# Mutating a nanobody against an NTP transferase domain-containing protein

The target is an NTP transferase domain-containing protein from the Rhizobium/Agrobacterium group: GLQHFRDHPSGASHMLTAPSDSPFFPDDLASKLLDHLPDENTIVIAASKGQVHPVFALWPLALVEDLENWLAEDDNRRIRSFLARHPTIGVSFPPVESATSSIDPFFNINTPEELSQAQTFLKSLTP

The starting binder is a nanobody, numbered sequentially along its chain: QVQLQESGGGLVQPGGSLRLSCAASGDTSGIIAVGWYRQAPGHQRELVAVKEIDRGPEYTESVKGRFTISRDNARKMVYLQMNSLKPEDTAVYYCNAETQTERGEIFILRAYWGQGTQVTVSS

Structure prediction before any mutation:
């Protein structure tokens, strides 16, 4: 499922989304996105290898109702239409490294083959 | 800093064809996607077709097999070939370009729109 997050020293300005089917997403996802947050109105999206990943994003709270309505009717390519209407930046994350290989931090598991890839990489992390 | 100008709209009978054109100018080096959207009166603007760099084109289900998006990088043109037109295709069609500009660890994403061209499918 999606995670929700509030940063509240003076009131929450953004909600964090991240899907549960991406087992290698960075531990510092939220903190790094927040460090690059320019204002209360900008969408901040995670990226890797020059590609943005809209499901890993900070969304201004003012947009959450509109976003929920937009997502209820369509798939991920409609999210690009939503993004086009608002100020948006991407923040780059490096690959997840082992001694012998690397994997995209935003790799997600949808198939048995992808599960096997994830399991192989996990074995490469063990000493 | 991208300007988009559409042309090619008009009135056509059901079953007819039109080709929409979109000329891109300005700083086009950051374009990562081009597309066509449409808006009928009383409806939200909806995606029709999109072409990302290095990926095949994608289409909304209602136009699949009838419409073809293409791009001529040398002429900075984007096209939408519209075949087997139906009355429900009547709308203002908008050209869209998305840019991504790298600034250190961040990317600046922007979208640009043309002013639209009317397509009317009527008997």
């Amino acid at each position: 499922g999606l995670q929700h997050f509030r940063d509240h020293p003076s009131g929450a300005s953004h909600m964090l989304t991240a899907p549960s089917d991406s087992p290698f997403f960075p531990d510092d996802l939220a903190s790094k996105l927040l460090d690059h947050l320019p204002d209360e109105n900008t969408i901040v999206i995670a990226a890797s290898k020059g590609q943005v990943h809209p499901v890993f994003a900070l969304w201004p709270l003012a947009l959450v109702e509109d976003l929920e309505n937009w997502l209820a009717e369509d798939d991920n390519r409609r999210i690009r239409s939503f993004l086009a209407r608002h100020p948006t930046i991407g923040v780059s994350f490096p690959p997840v490294e082992s001694a012998t290989s690397s994997i995209d931090p935003f790799f997600n598991i949808n198939t048995p083959e992808e599960l096997s890839q994830a399991q192989t990489f996990l074995k490469s992390l063990t000493p | 800093q991208v300007q988009l100008q559409e042309s090619g709209g008009g009135l056509v009978q059901p079953g007819g064809s039109l080709r929409l054109s979109c000329a891109a100018s300005g700083d086009t080096s950051g374009i990562i996607a081009v597309g066509w959207y449409r808006q009928a009166p009383g409806h939200q603007r909806e995606l029709v077709a999109v072409k990302e760099i290095d990926r095949g084109p994608e289409y909304t289900e209602s136009v699949k097999g009838r419409f073809t998006i293409s791009r001529d990088n040398a002429r900075k043109m984007v096209y939408l070939q519209m075949n087997s037109l139906k009355p429900e295709d009547t709308a203002v069609y908008y050209c869209n370009a998305e840019t991504q500009t790298e600034r250190g660890e961040i990317f600046i994403l922007r979208a640009y729109w043309g002013q639209g061209t009317q397509v009317t499918v009527s008997s």

Every structure and effect described here is computed, and none has been confirmed by experiment.

1. What effect does A111->F have on predicted affinity? Binder A111, in CDR3, rests against A84 on a target helix. Predicted affinity decreases, and the mutant cannot be placed reliably on the target. A phenyl ring is probably too bulky for a spot that suits a methyl group. The starting design remains the parent sequence.

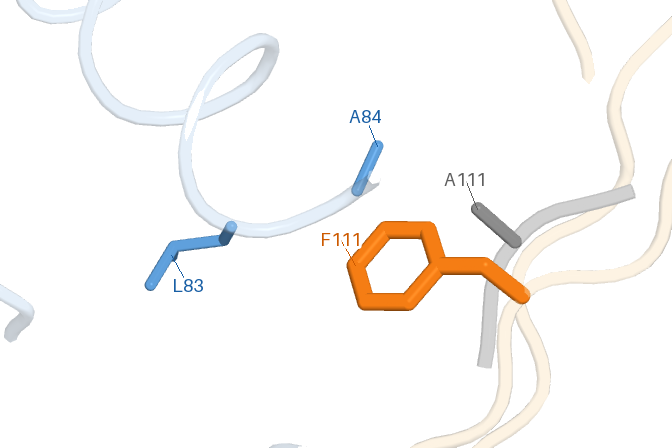
A111->F beside target L83 and A84, with the old side chain gray, the new one orange and target residues blue. Only one of the repeated predictions is pictured each time, with dashes for its possible hydrogen bonds; the text counts only contacts that most of the models share.

2. How does predicted affinity change with E52->D + E58->K? Both sit in CDR2, where E52 forms a salt bridge with target R80 and E58 has no lasting contact. Predicted affinity holds steady, so the parent sequence stays. The shorter D52 pairs with target R78 instead, and K58 finds no partner. One salt bridge seems to substitute for the other.

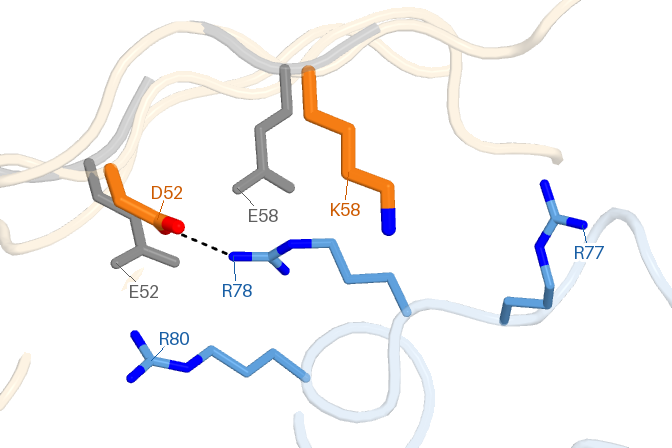
E52->D + E58->K with target R77, R78 and R80.

3. Is the I106->L + A111->Y mutant predicted to bind more tightly than the parent sequence? In CDR3, I106 leans on target H36 and A111 on target A84. No, predicted binding is far weaker, with no dependable pose, and the pair is dropped. A second aromatic at 111 faring badly suggests crowding, though the altered branching at 106 may contribute.

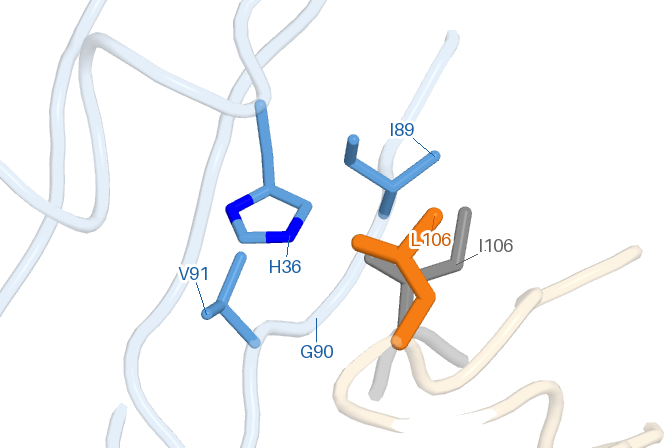
I106->L with target H36, I89, G90 and V91.

4. Should Y59->R + L109->A be avoided? Y59, in CDR2, has no regular partner, while L109, in CDR3, nestles against target V52, T88 and I89 and shares a backbone hydrogen bond with T88. Yes, predicted binding drops sharply, and no clear binding mode emerges. Alanine would leave that largely hydrophobic patch uncovered, a likely cost, although the effect of R59 cannot be separated out.

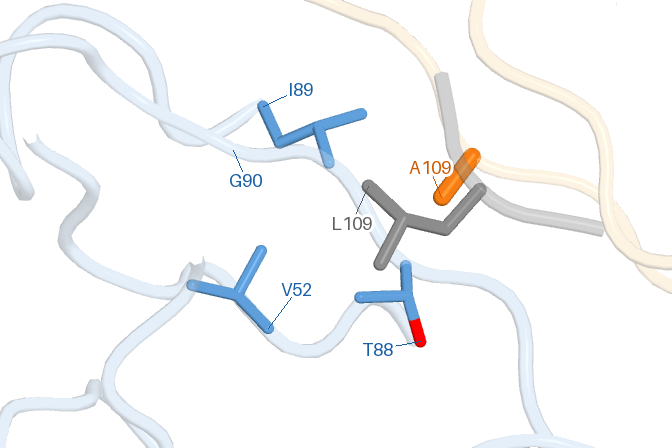
L109->A with target V52, T88, I89 and G90.

5. What does E98->D + L109->N do to predicted affinity? E98, in CDR3, only grazes target R80, and L109 covers the patch around target V52. Affinity is predicted to decrease, the pose becomes uncertain, and neither mutation is kept. Asparagine is close to leucine in size but polar, so this patch may need hydrophobic character as well as volume. The shorter acid at 98 could also matter.

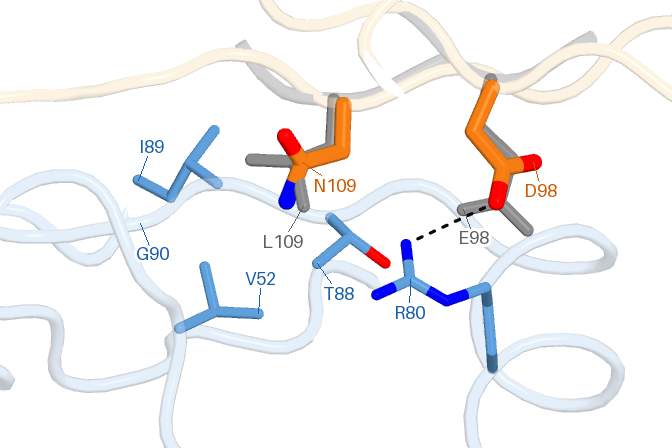
E98->D + L109->N with target V52, R80, T88, I89 and G90.

6. What happens to predicted affinity with F107->L + R110->G? In CDR3, F107 lies over target A47, G50 and G90, with a backbone hydrogen bond to G90, while R110 holds no stable contact. Predicted affinity rises, and this mutant becomes the parent sequence. L107 keeps A47 and both interactions with G90, but the binder shifts. Framework Y37, Q44 and L47 now meet target A84, R85 and R80, respectively. Y37 stops packing against target S81, Q100 loses its hydrogen bond to target G50, and E105 loses its salt bridge to target K32. A smaller side chain at 107 or a more flexible backbone at 110 could allow this resettling.

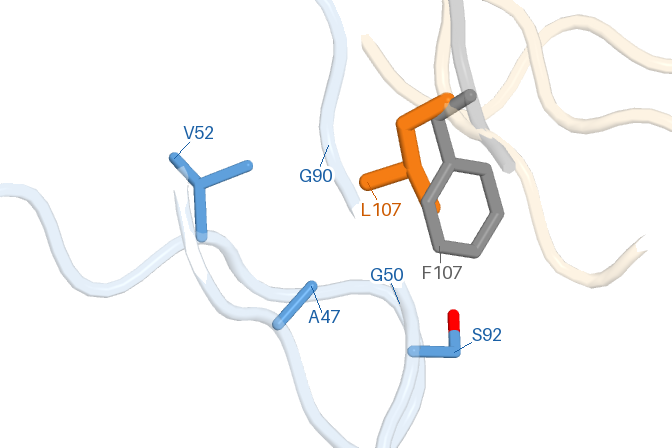
F107->L with target A47, G50, V52, G90 and S92.

7. Does E98->Y + L107->N tighten predicted binding? In the new parent sequence, E98 forms a salt bridge with target R80, and L107 sits against target A47 and G90. No, predicted binding is much weaker, with no trustworthy pose, and the mutant is discarded. It removes a charge pair and puts a polar amide on a nonpolar surface, and either could be responsible.

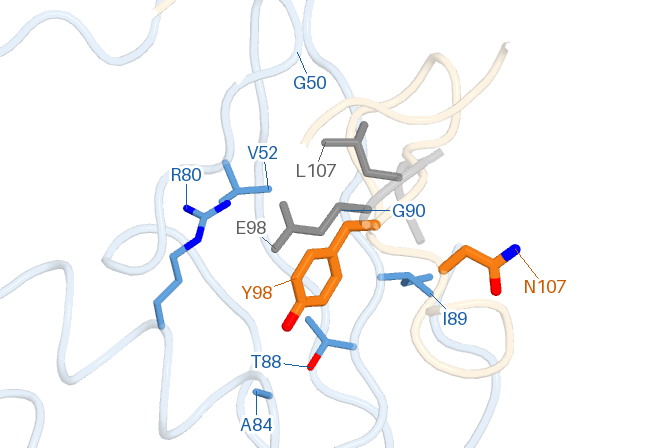
E98->Y + L107->N laid onto the parent sequence's pose, with target G50, V52, R80, A84, T88, I89 and G90.

8. Is R55->I + E58->Y a combination to avoid? In CDR2, R55 touches and hydrogen-bonds to target Q51, and E58 hydrogen-bonds to target N76. Not necessarily; it is predicted to be neutral, and the parent sequence stands. I55 has no persistent contact, Y58 just brushes target D75, and binder Y59 loses a backbone hydrogen bond to target R77. These polar contacts appear dispensable, perhaps because water can replace them.

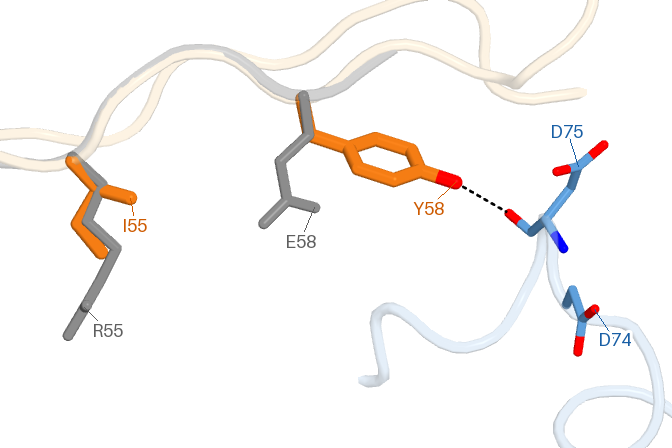
R55->I + E58->Y near target D74 and D75, with the parent sequence laid onto the new pose.

9. How does R55->N + L107->P affect predicted affinity? R55 contacts target Q51, and L107 pairs its backbone with target G90. Predicted affinity decreases steeply, the binder's position is unresolved, and the pair is set aside. Proline is the likelier cause, since R55 has already been replaced without evident cost. It lacks a backbone NH and fits poorly into strand pairing.

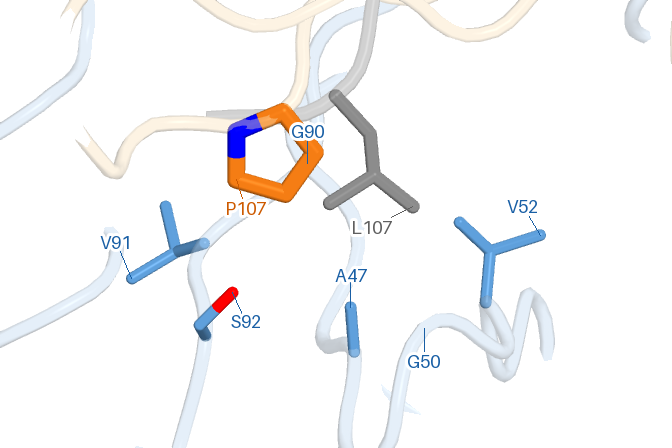
L107->P with target A47, G50, V52, G90, V91 and S92.

10. What change in predicted affinity follows L109->H? L109 now touches target V52 and T88 and retains its backbone bond to T88. Predicted affinity falls a long way, with no convincing pose, so leucine stays. This lone mutation shows that 109 matters in its own right. A flat, polar ring presumably cannot stand in for a branched hydrocarbon.

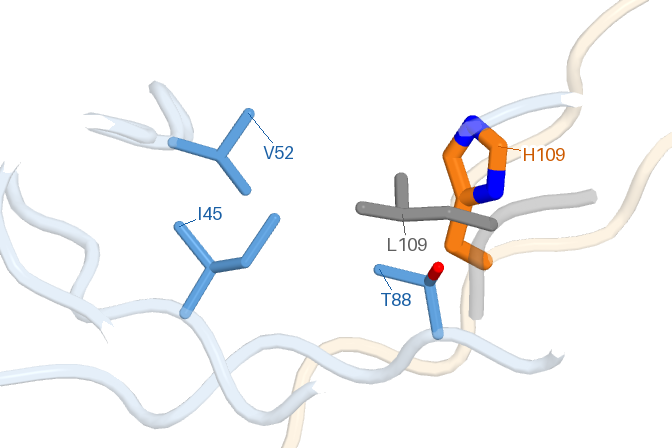
L109->H with target I45, V52 and T88.

11. Is I32->V + L109->E expected to bind more tightly than the parent sequence? I32, in CDR1, skims target G50, while L109 lies on target V52 and T88. No, predicted binding is weaker, and the mutant is passed over. In a shifted pose, V32 grazes target R80, and E109 forms a salt bridge with R80, keeping T88 but leaving V52. Binder E105 regains target K32, while the framework contacts gained in mutant 6 disappear. The new charge pairs apparently cannot make up for the lost packing.

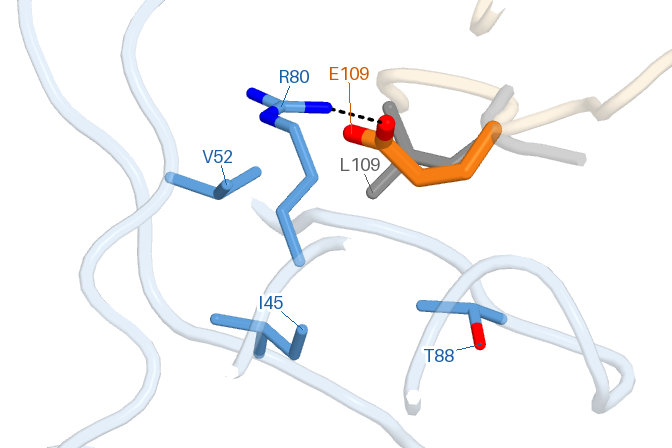
L109->E with target I45, V52, R80 and T88.

12. Should R55->G + L107->I be avoided? R55 hydrogen-bonds to target Q51, and L107 covers target A47 and G90. Not necessarily, as the predicted effect is neutral, which leaves the parent sequence in place. G55 lets go of Q51, while I107 meets target G50, V52 and G90 and preserves the backbone bond. Either leucine or isoleucine seems to suit this shallow surface.

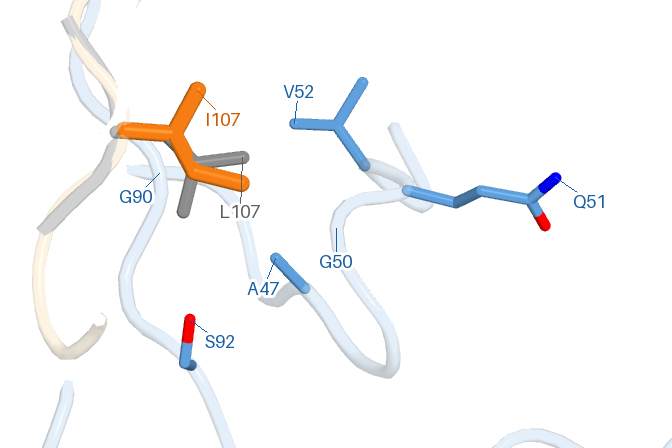
L107->I with target A47, G50, Q51, V52, G90 and S92.

13. What is the predicted effect of V50->I + E105->D? V50, in CDR2, presses against target R80, and E105, in CDR3, has a backbone hydrogen bond with target S92. Predicted affinity decreases, and neither mutation carries forward. Both contacts survive, and D105 adds a salt bridge to target K32. The framework contacts from mutant 6 give way to others, including Y37 on target S81. The contacts do not clearly explain the decline.

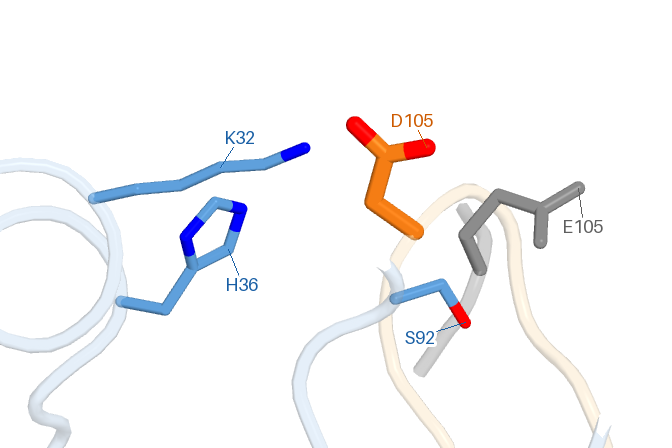
E105->D with target K32, H36 and S92.

14. How does predicted affinity respond to E58->S + L109->I? E58 hydrogen-bonds to target N76, and L109 rests on target V52 and T88. Predicted affinity holds steady, so the parent sequence is retained. S58 lies against target R77, and I109 against target T88 and I89, though without the backbone bond. Keeping a branched hydrophobic side chain at 109 is probably what counts. The framework rearranges much as in mutant 13, so that exchange need not be harmful.

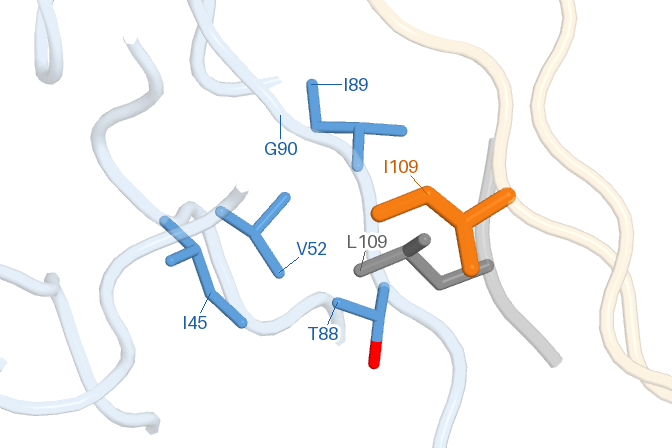
L109->I with target I45, V52, T88, I89 and G90.

15. Does V50->E + E98->W strengthen predicted binding? Both binder residues engage target R80, V50 by packing and E98 through a salt bridge. No, binding is predicted to be weaker, and the mutant is dropped. E50 forms salt bridges with target R78 and R80, W98 spreads over target R80, L83 and A84, and the framework rearranges again. These contacts look attractive, but partly burying a charge at 50 or losing the acid at 98 may outweigh them.

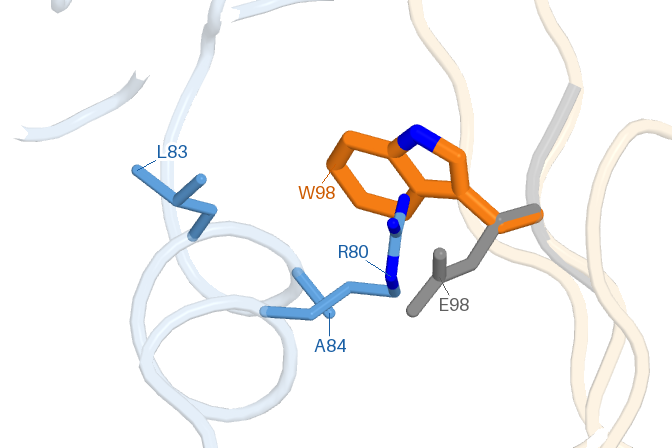
E98->W with target R80, L83 and A84, with the parent sequence laid onto the new pose.

16. Should I32->E + Q100->N be avoided? I32, in CDR1, and Q100, in CDR3, both lightly touch target G50, and Q100 also grazes target S92. No, the pair boosts predicted binding and becomes part of the parent sequence. N100 hydrogen-bonds to target R80 and the backbone of G50, while E32 only brushes target G50 and Q51. The pose shifts, replacing the framework contacts from mutant 6: Y37 hydrogen-bonds to target S81, and L47 and V50 settle on target R78. The shorter amide may be better placed for hydrogen bonding, but the mutations share the credit for now.

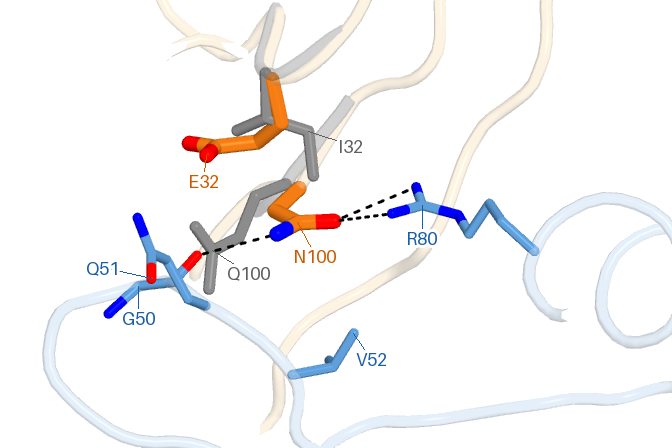
I32->E + Q100->N with target G50, Q51, V52 and R80, with the previous parent sequence laid onto the new pose.

17. What effect does E32->T + L107->I have on predicted affinity? E32 sits at the fringe of target G50 and Q51, and L107 lies over target A47, G50 and G90. There is no discernible predicted effect, and the parent sequence is unchanged. T32 skims target R80, while I107 touches target V52 and G90 and keeps the backbone bond. The acid at 32 looks optional, which points toward N100 as the more useful half of mutant 16.

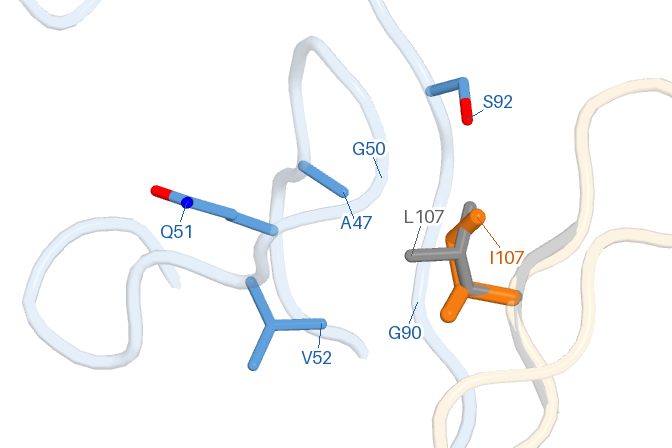
L107->I with target A47, G50, Q51, V52, G90 and S92.

18. How does predicted affinity change with A111->D? In this parent sequence, A111 hardly reaches target A84. Predicted affinity rises, and the mutation is kept. D111 now sits against A84. Aspartate probably closes the gap without the bulk of an aromatic ring. Its charge may also suit this arginine-rich face of the target, although it forms no salt bridge.

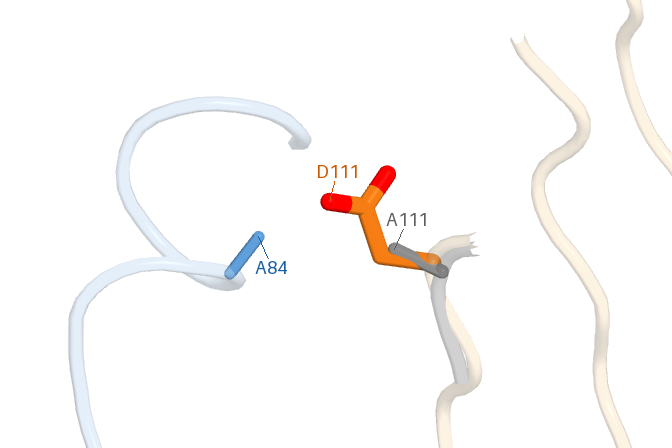
A111->D beside target A84.

Mutant 18 is the best design overall, carrying I32->E + Q100->N + F107->L + R110->G + A111->D. Its interface is modelled with confidence, and it is predicted to bind far better than the starting design.

Its sequence is: QVQLQESGGGLVQPGGSLRLSCAASGDTSGIEAVGWYRQAPGHQRELVAVKEIDRGPEYTESVKGRFTISRDNARKMVYLQMNSLKPEDTAVYYCNAETNTERGEILILGDYWGQGTQVTVSS

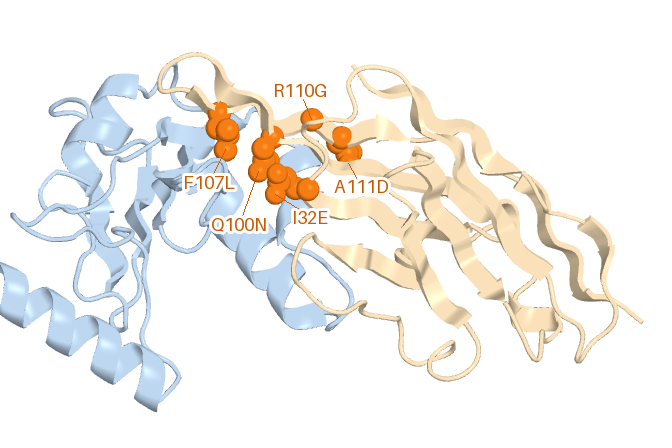
The final complex, with the target pale blue, the binder pale orange and side chains that differ from the start shown as orange spheres.

So what does this target want? The predictions favor a CDR3 that lies along the target's strand from T88 to S92, with binder 105 and 107 making backbone hydrogen bonds to S92 and G90. They favor leucine or isoleucine at binder 107 and 109, covering the surface around target V52 and G90, while binder I106 rests on target H36 and I89.

Around target R78 and R80, the predictions favor well-placed polar partners. Binder E52 and E98 form salt bridges with R78, N100 links R80 to the target's G50 backbone, and Y37 hydrogen-bonds to target S81. Binder L47 and V50 add packing against R78. At binder 111, a compact aspartate does best of the residues tried, while 32, 55 and 58 appear forgiving.

The predictions argue against aromatics at 111, proline or asparagine at 107, and small, polar or charged residues at 109. Every mutant that replaces E98 also fares worse, though much of this evidence comes from paired mutations. An extra salt bridge is no guarantee of better predicted binding, especially when it costs hydrophobic packing.